# An antibody Fv against an AAA family ATPase

The target is an AAA family ATPase from the Terrabacteria group, possibly a single domain of it: MSHGESFFRIAESQFRGNGLYFLDEPEAALSPQRQLALLRKICMCVKNGAQFFIVTHSPILLGIPYAQILSFDEDGIHVTEYEDTDSYLVTSLFINRREYILKQILEDEQSYN

The starting Fv, with heavy (HC) and light (LC) chains each numbered sequentially, is: VH: QVQLVQSGAEVKKPGSSVKVSCKASGGDAVDVRSSWVRQAPGQGLEWMGWILTLTGKTNYAQKFQGRVIITADESSNTAYMELNSLKSEDTAVYYCAKGMVKFKALGDNVKITKSTIWGQGTMVTVSS VL: DIVLTQTPLSLPVSLGDQASISCRSSQSTLDIFGNNPLHWYLQKPGQSPKLLIYKASIRYSGVPDRFSGSGSGTDFTLKISRVEAEDLGVYFCSQEQRNYRSTFGAGTKLELK

The predicted pose of the binder on its target:
């Protein structure tokens, strides 16, 4: 059994409707479909009064509705819209402009030694 | 280098509409957001709205809500701003500004560079 | 929307003078993380605006160090330590909300006496 499947089962059984939860990269080893299932479970718990603090790189989990997104970069901590997160930008551009991005990253700099 | 080229100057009568284009050409960066800002003669800058290129989601300044339509054509890297029911106070230079993203390999990593590039401006004159 | 008030509207100078331009915001621009998304632009006749200072105090790449920005909250200042001929034009402050909605000040014309 993969590590990601074990995490999903444990998290599902532990969530209660009025708890406070801290999740650190809960998407680890989860398929996109299983990340949607986790997102649904989190949203159901929030509707019942739970609060979640989630550290994630997942463009799926960052898409949780009504969530405040904090971005950490060299200029500090910023509140960010979903469409402006690096996870969203990289993922959406790669999906929609795959050939272009592959060309850019696989054609090395001329000064590359 | 990416350049933004806007459509040419236009003279319009009150009550008509204008549609200004802004095309990104030359270079290797990807257009992710197009914003429109205008400047009446001798006046300051006025933000009108933006569009997200991939989703078509828009956000308009309250002053222009209902009169402005911002669109994008991803296949041609072109954004458009249409302003309806023109009045003499709409006489201005209309600028587009695009948020651009570039990906570059750097050793074992990929660097993401974000920048904003402005077009040359389009003069729209509204007179009777 | 946030109103930015610039003073003065016209600033006559001699070359080599120090210049100081003020921008006052109708609401604090300071976010909960200590950032001020207030920016300064220079527009020369017949040209599009060019970014000088972002986040109140950070010089954009290629901007000479004679330009400096300061301030926080509602009160911001752009200073030019020694005005050169290429610095003449109209200076705008702008603020940017997290959803990239923006407003601009009315501008300050830096001109020769």

All structures and binding effects described here are predictions, and none has been measured.

## CDR-H1 and its neighbouring loops

Step 1 combines HC D28Y with LC R98K and is predicted to be neutral, so the starting design remains the parent. HC Asp28, in CDR-H1, hydrogen-bonds to the backbone of the target's Tyr100 and rests against its Gln104 (residues without HC or LC are the target's throughout). The tyrosine keeps that bond, adds one at Gln104 and reaches Tyr112. In CDR-L3, however, the lysine only grazes Val79, where the arginine packs. A gain and a loss may cancel, or neither may matter much.

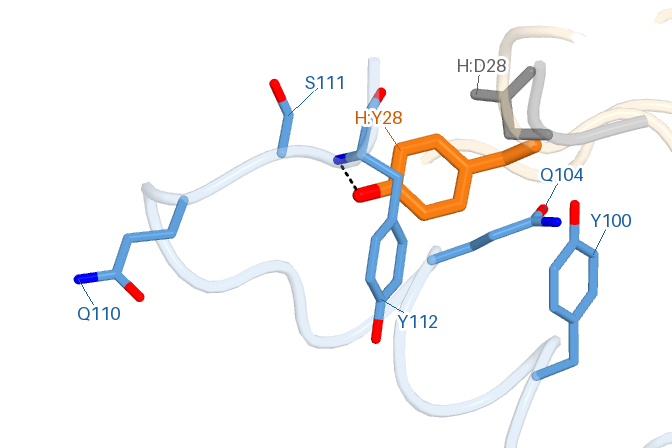
HC D28Y near Tyr100, Gln104 and Tyr112, with the old side chain in gray, the new one in orange and target residues in blue. In every panel, a dashed line is a polar contact in that particular model; the description keeps to bonds found in a majority of the models.

Step 2, HC R33L with HC G107A, underperforms in silico and is dropped. In the parent, HC Arg33 of CDR-H1 forms a salt bridge with Asp84, while HC Gly107 of CDR-H3 just brushes Tyr112. The variant cannot be placed reliably on the target. Leucine has no charge to offer Asp84, which is a plausible cause, but replacing a glycine can also restrict a loop's shape.

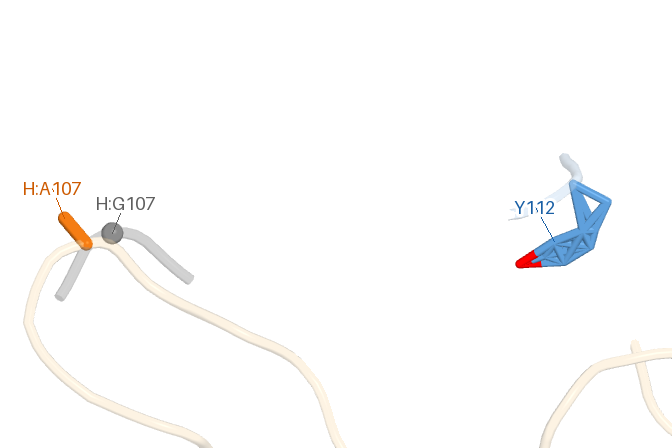
HC G107A beside Tyr112.

## The light chain at Asp75 and Asp84

With HC T113I and LC I58K in step 3, predicted affinity is higher, and both enter the parent. HC position 113, in CDR-H3, has no lasting target contact before or after. In CDR-L2, LC Ile58 hardly meets Asp75, whereas lysine lies against it and forms a salt bridge. Backbone hydrogen bonds also appear between Gln104 and both HC Asp28 and HC Phe103. The new charge pair is the most visible explanation, although neither replacement is tested alone.

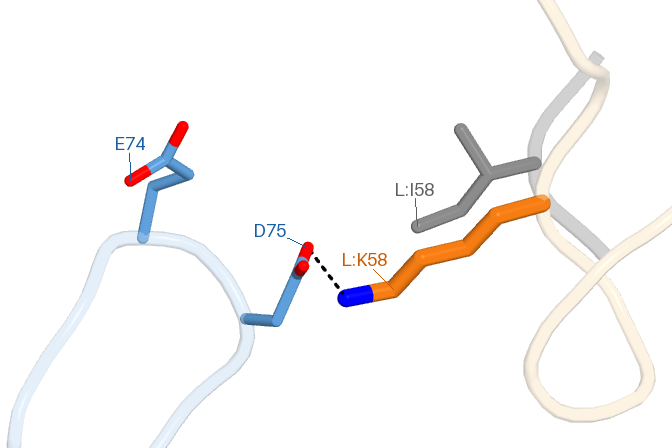
LC I58K with Glu74 and Asp75.

Step 4, LC Y100R alone, outperforms the parent in silico and is carried forward. The CDR-L3 tyrosine packs against Asp84 and hydrogen-bonds to it; arginine makes a salt bridge instead. Elsewhere, HC Leu54 picks up contact with Asn96. This carboxylate appears to prefer a positive partner to a neutral hydrogen-bond donor, even with HC Arg33 already nearby.

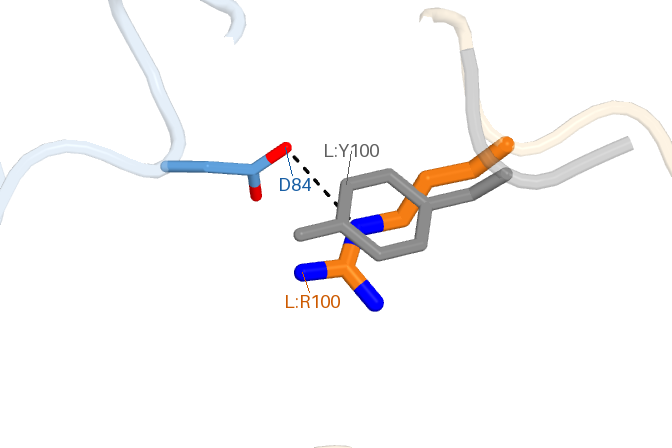
LC Y100R beside Asp84.

## The helical face and the Glu81 loop

The pair in step 5, HC D28L and HC V110D, is predicted to be strongly deleterious and is discarded. HC Leu28 retains the backbone bond at Tyr100 but trades the one at Gln104 for packing. In CDR-H3, HC Val110 sits against Ile105, and aspartate gives up that contact. HC Lys114 gains a bond to the Asp84 backbone, while LC Phe33 loses Val79. I suspect the aspartate most, since a charge is costly to bury against isoleucine, but the pairing leaves this unproven.

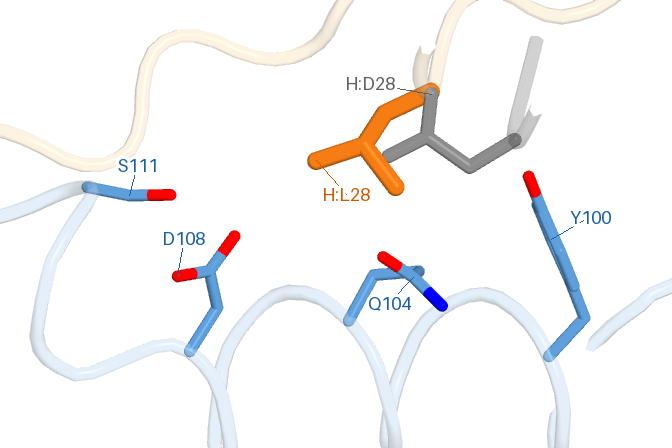
HC D28L with Tyr100, Gln104 and Asp108.

LC N99G, in step 6, leaves predicted affinity essentially unchanged, and the parent stays. The CDR-L3 asparagine only skims Glu81, whereas glycine makes a backbone hydrogen bond to it. Meanwhile LC Arg98 stops packing against Glu81 and LC Phe33 against Val79, so the loops seem merely to exchange contacts.

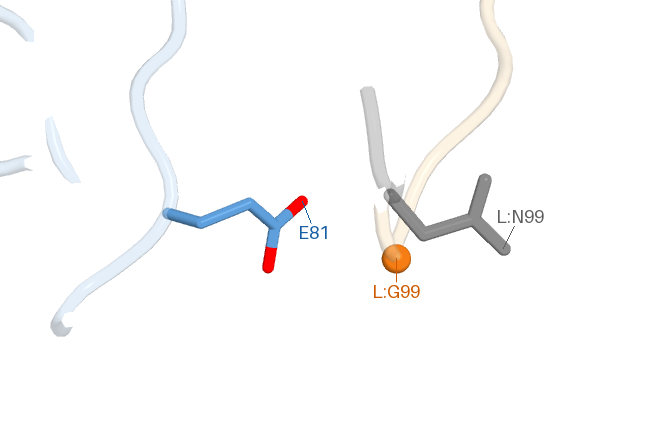
LC N99G next to Glu81.

Predicted affinity is lower in step 7, which joins HC L54A to HC K102T, and neither is kept. HC Leu54 extends from CDR-H2 onto Ser92 and Asn96; alanine loses both and scarcely reaches Tyr88. HC position 102, in CDR-H3, only grazes Gln104 as either lysine or threonine. Although HC Asp28 gains packing on Gln104, the uncovered helix surface probably matters more.

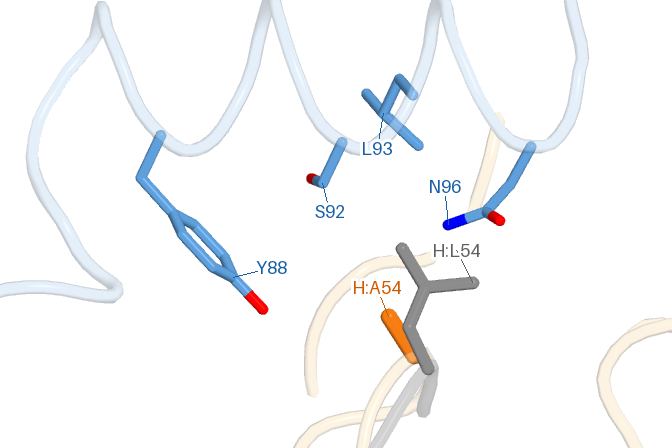
HC L54A with Tyr88, Ser92, Leu93 and Asn96.

Step 8 brings back HC D28Y, now with HC V30T, and is predicted to be neutral, leaving the parent in place. The tyrosine lies across Tyr100, Lys103 and Gln104, but without the aspartate's backbone bonds. Further along CDR-H1, HC Val30 touches Leu93 and Tyr100, while the more polar threonine holds only Leu93. Once again, a design with an aromatic ring at HC 28 shows no net benefit.

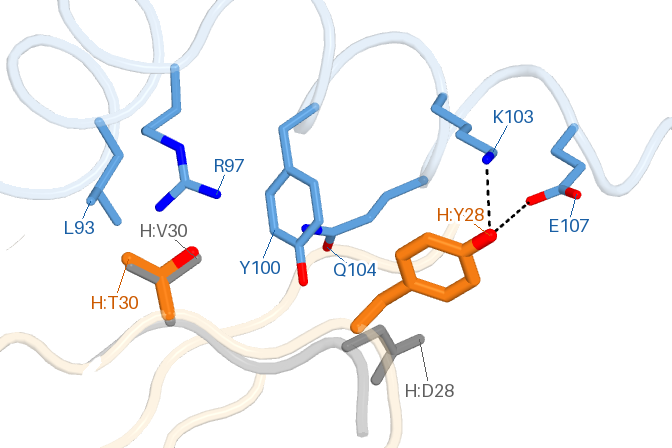
HC D28Y and HC V30T with Leu93, Tyr100, Lys103 and Gln104.

HC F103M, step 9, performs on a par with the parent in silico and is not adopted. Like phenylalanine, methionine at this CDR-H3 position fits against Val90, Leu93 and Ile101 and keeps the backbone bond at Gln104. The patch seems content with hydrophobic bulk, aromatic or not. The contact of HC Leu54 with Asn96 and the salt bridge from framework HC Glu74 to Arg97 both disappear, at no evident net cost.

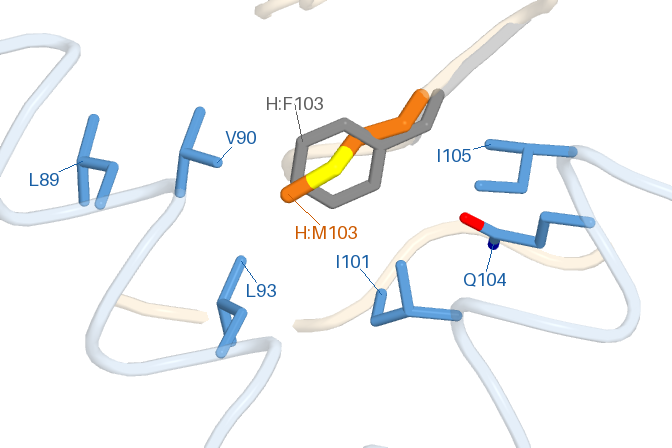
HC F103M among Val90, Leu93, Ile101 and Gln104.

In step 10, HC D28P with HC K104R is also predicted to be neutral, so the parent holds. Proline preserves the backbone bond at Tyr100 and packs against Gln104 instead of bonding to it. In CDR-H3, HC position 104 swaps a glancing contact with Asp108 for another with Tyr112. Both side chains look peripheral.

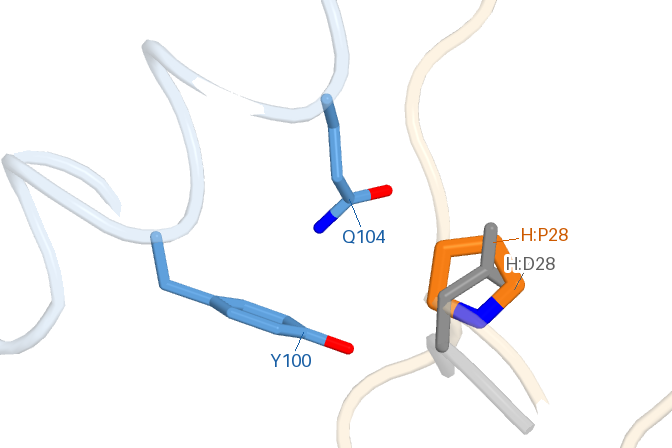
HC D28P beside Tyr100 and Gln104.

## The strand patch under CDR-L1

Step 11, LC F33V with LC Q97L, is predicted to be beneficial and becomes the parent. LC Phe33 covers Leu70, Ile77 and Val79; valine keeps the first two and meets His78 in place of Val79. LC position 97, in CDR-L3, stays clear of the target either way.

The surroundings shift as well. HC Leu54 gains Leu93, and HC Lys114 gains Leu89 and a bond to the Asp84 backbone. LC Lys58 loses its salt bridge to Asp75, and LC Arg98 its packing on Val79 and Glu81. A smaller side chain on the strands may let the Fv settle differently, or the leucine may reshape its loop; the contacts cannot separate these.

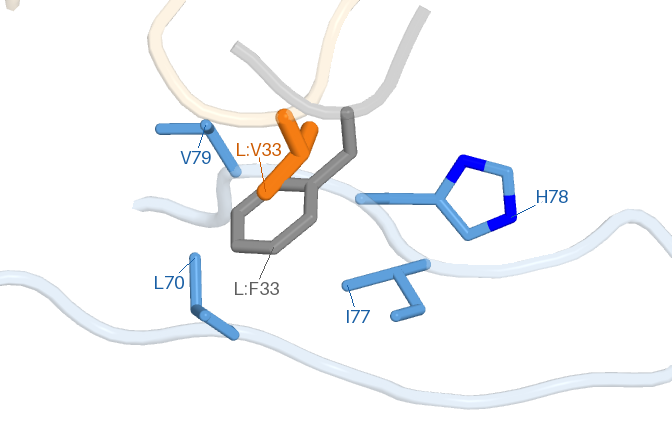
LC F33V with Leu70, Ile77, His78 and Val79.

## CDR-H3 and CDR-H1 along the helices

Predicted affinity holds level with HC A105P in step 12, and the alanine stays. Both residues pack against Ile105, so CDR-H3 apparently accommodates the rigid ring without profiting from it.

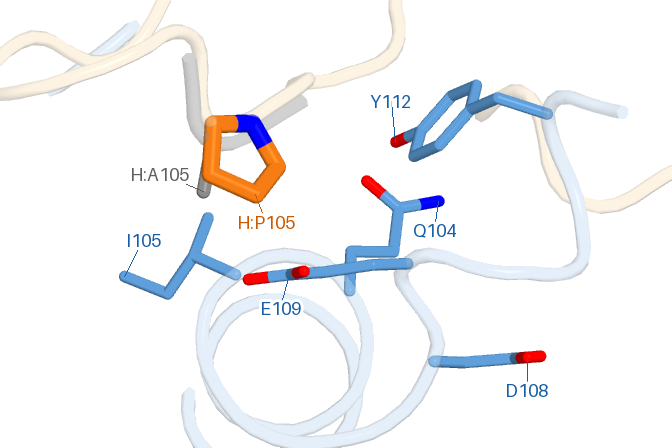
HC A105P near Gln104, Ile105 and Asp108.

Step 13, HC D28N, is predicted to be neutral and is not retained. Asparagine reproduces the backbone bonds at Tyr100 and Gln104, which suggests that the aspartate's charge contributes little.

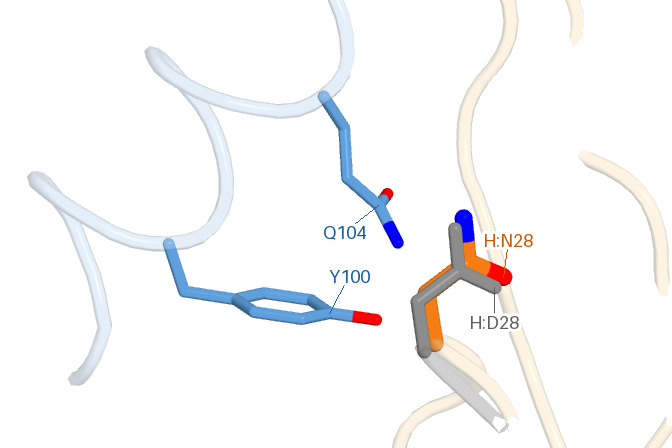
HC D28N beside Tyr100 and Gln104.

Step 14 pairs HC R33P with HC F103G and underperforms severely in silico, so the parent stands. No dependable pose emerges. Proline cannot form the arginine's salt bridge to Asp84, and glycine has no side chain to cover Val90, Leu93 and Ile101. Either loss could be responsible, as could the altered backbone preferences of the two loops.

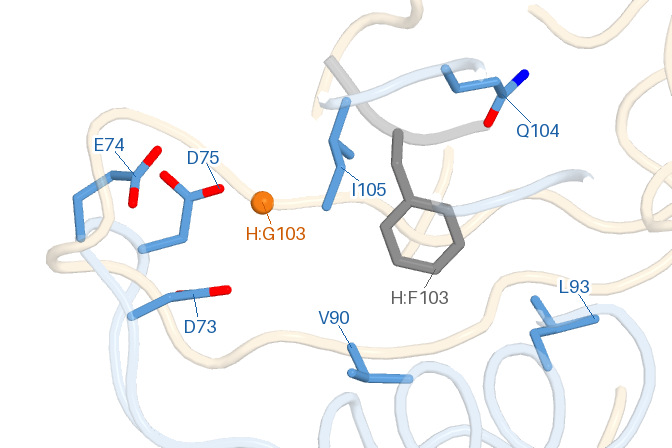
HC F103G, laid onto the parent's pose, with Val90, Leu93, Gln104 and Ile105.

## The interface as a whole

The best design is that of step 11, carrying HC T113I and LC F33V, I58K, Q97L and Y100R. Its predicted affinity is far higher than the starting design's, and its interface is modelled with moderate confidence.

Its sequence is: VH: QVQLVQSGAEVKKPGSSVKVSCKASGGDAVDVRSSWVRQAPGQGLEWMGWILTLTGKTNYAQKFQGRVIITADESSNTAYMELNSLKSEDTAVYYCAKGMVKFKALGDNVKIIKSTIWGQGTMVTVSS VL: DIVLTQTPLSLPVSLGDQASISCRSSQSTLDIVGNNPLHWYLQKPGQSPKLLIYKASKRYSGVPDRFSGSGSGTDFTLKISRVEAEDLGVYFCSQELRNRRSTFGAGTKLELK

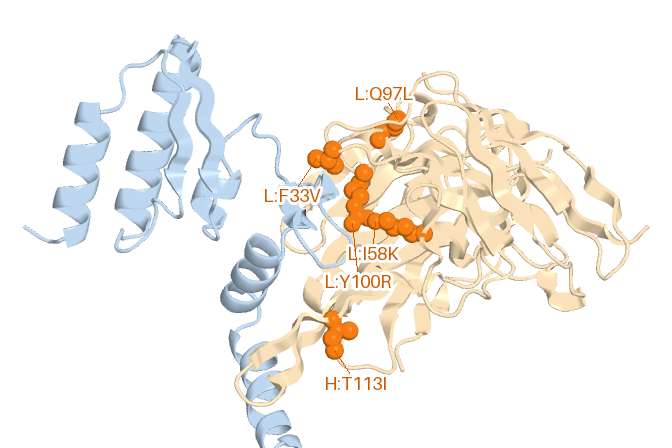
The final complex, with the target in pale blue, the Fv in pale orange and side chains that differ from the start as orange spheres.

The predictions favor positive side chains facing the target's acidic stretch. LC Arg100 at Asp84 is the only improvement isolated by a single replacement. HC Arg33 shares that carboxylate, while HC Lys57, HC Lys114 and LC Arg98 pair with Glu83, Asp86 and Glu81. Lysine at LC 58 accompanies a gain, but its bridge to Asp75 does not persist.

They also favor nonpolar cover on the helices: phenylalanine or methionine at HC 103 for Val90, Leu93 and Ile101, leucine at HC 54 for Ser92 and Leu93, and valine at HC 110 for Ile105. On the strands, a compact valine at LC 33 suffices for Leu70 and Ile77. HC 28 accepts varied side chains, with no sign of gain.

The changes to avoid are removing HC Arg33, stripping the side chain from HC 54 or HC 103, and placing an acid against Ile105, though each of these warnings rests on paired replacements.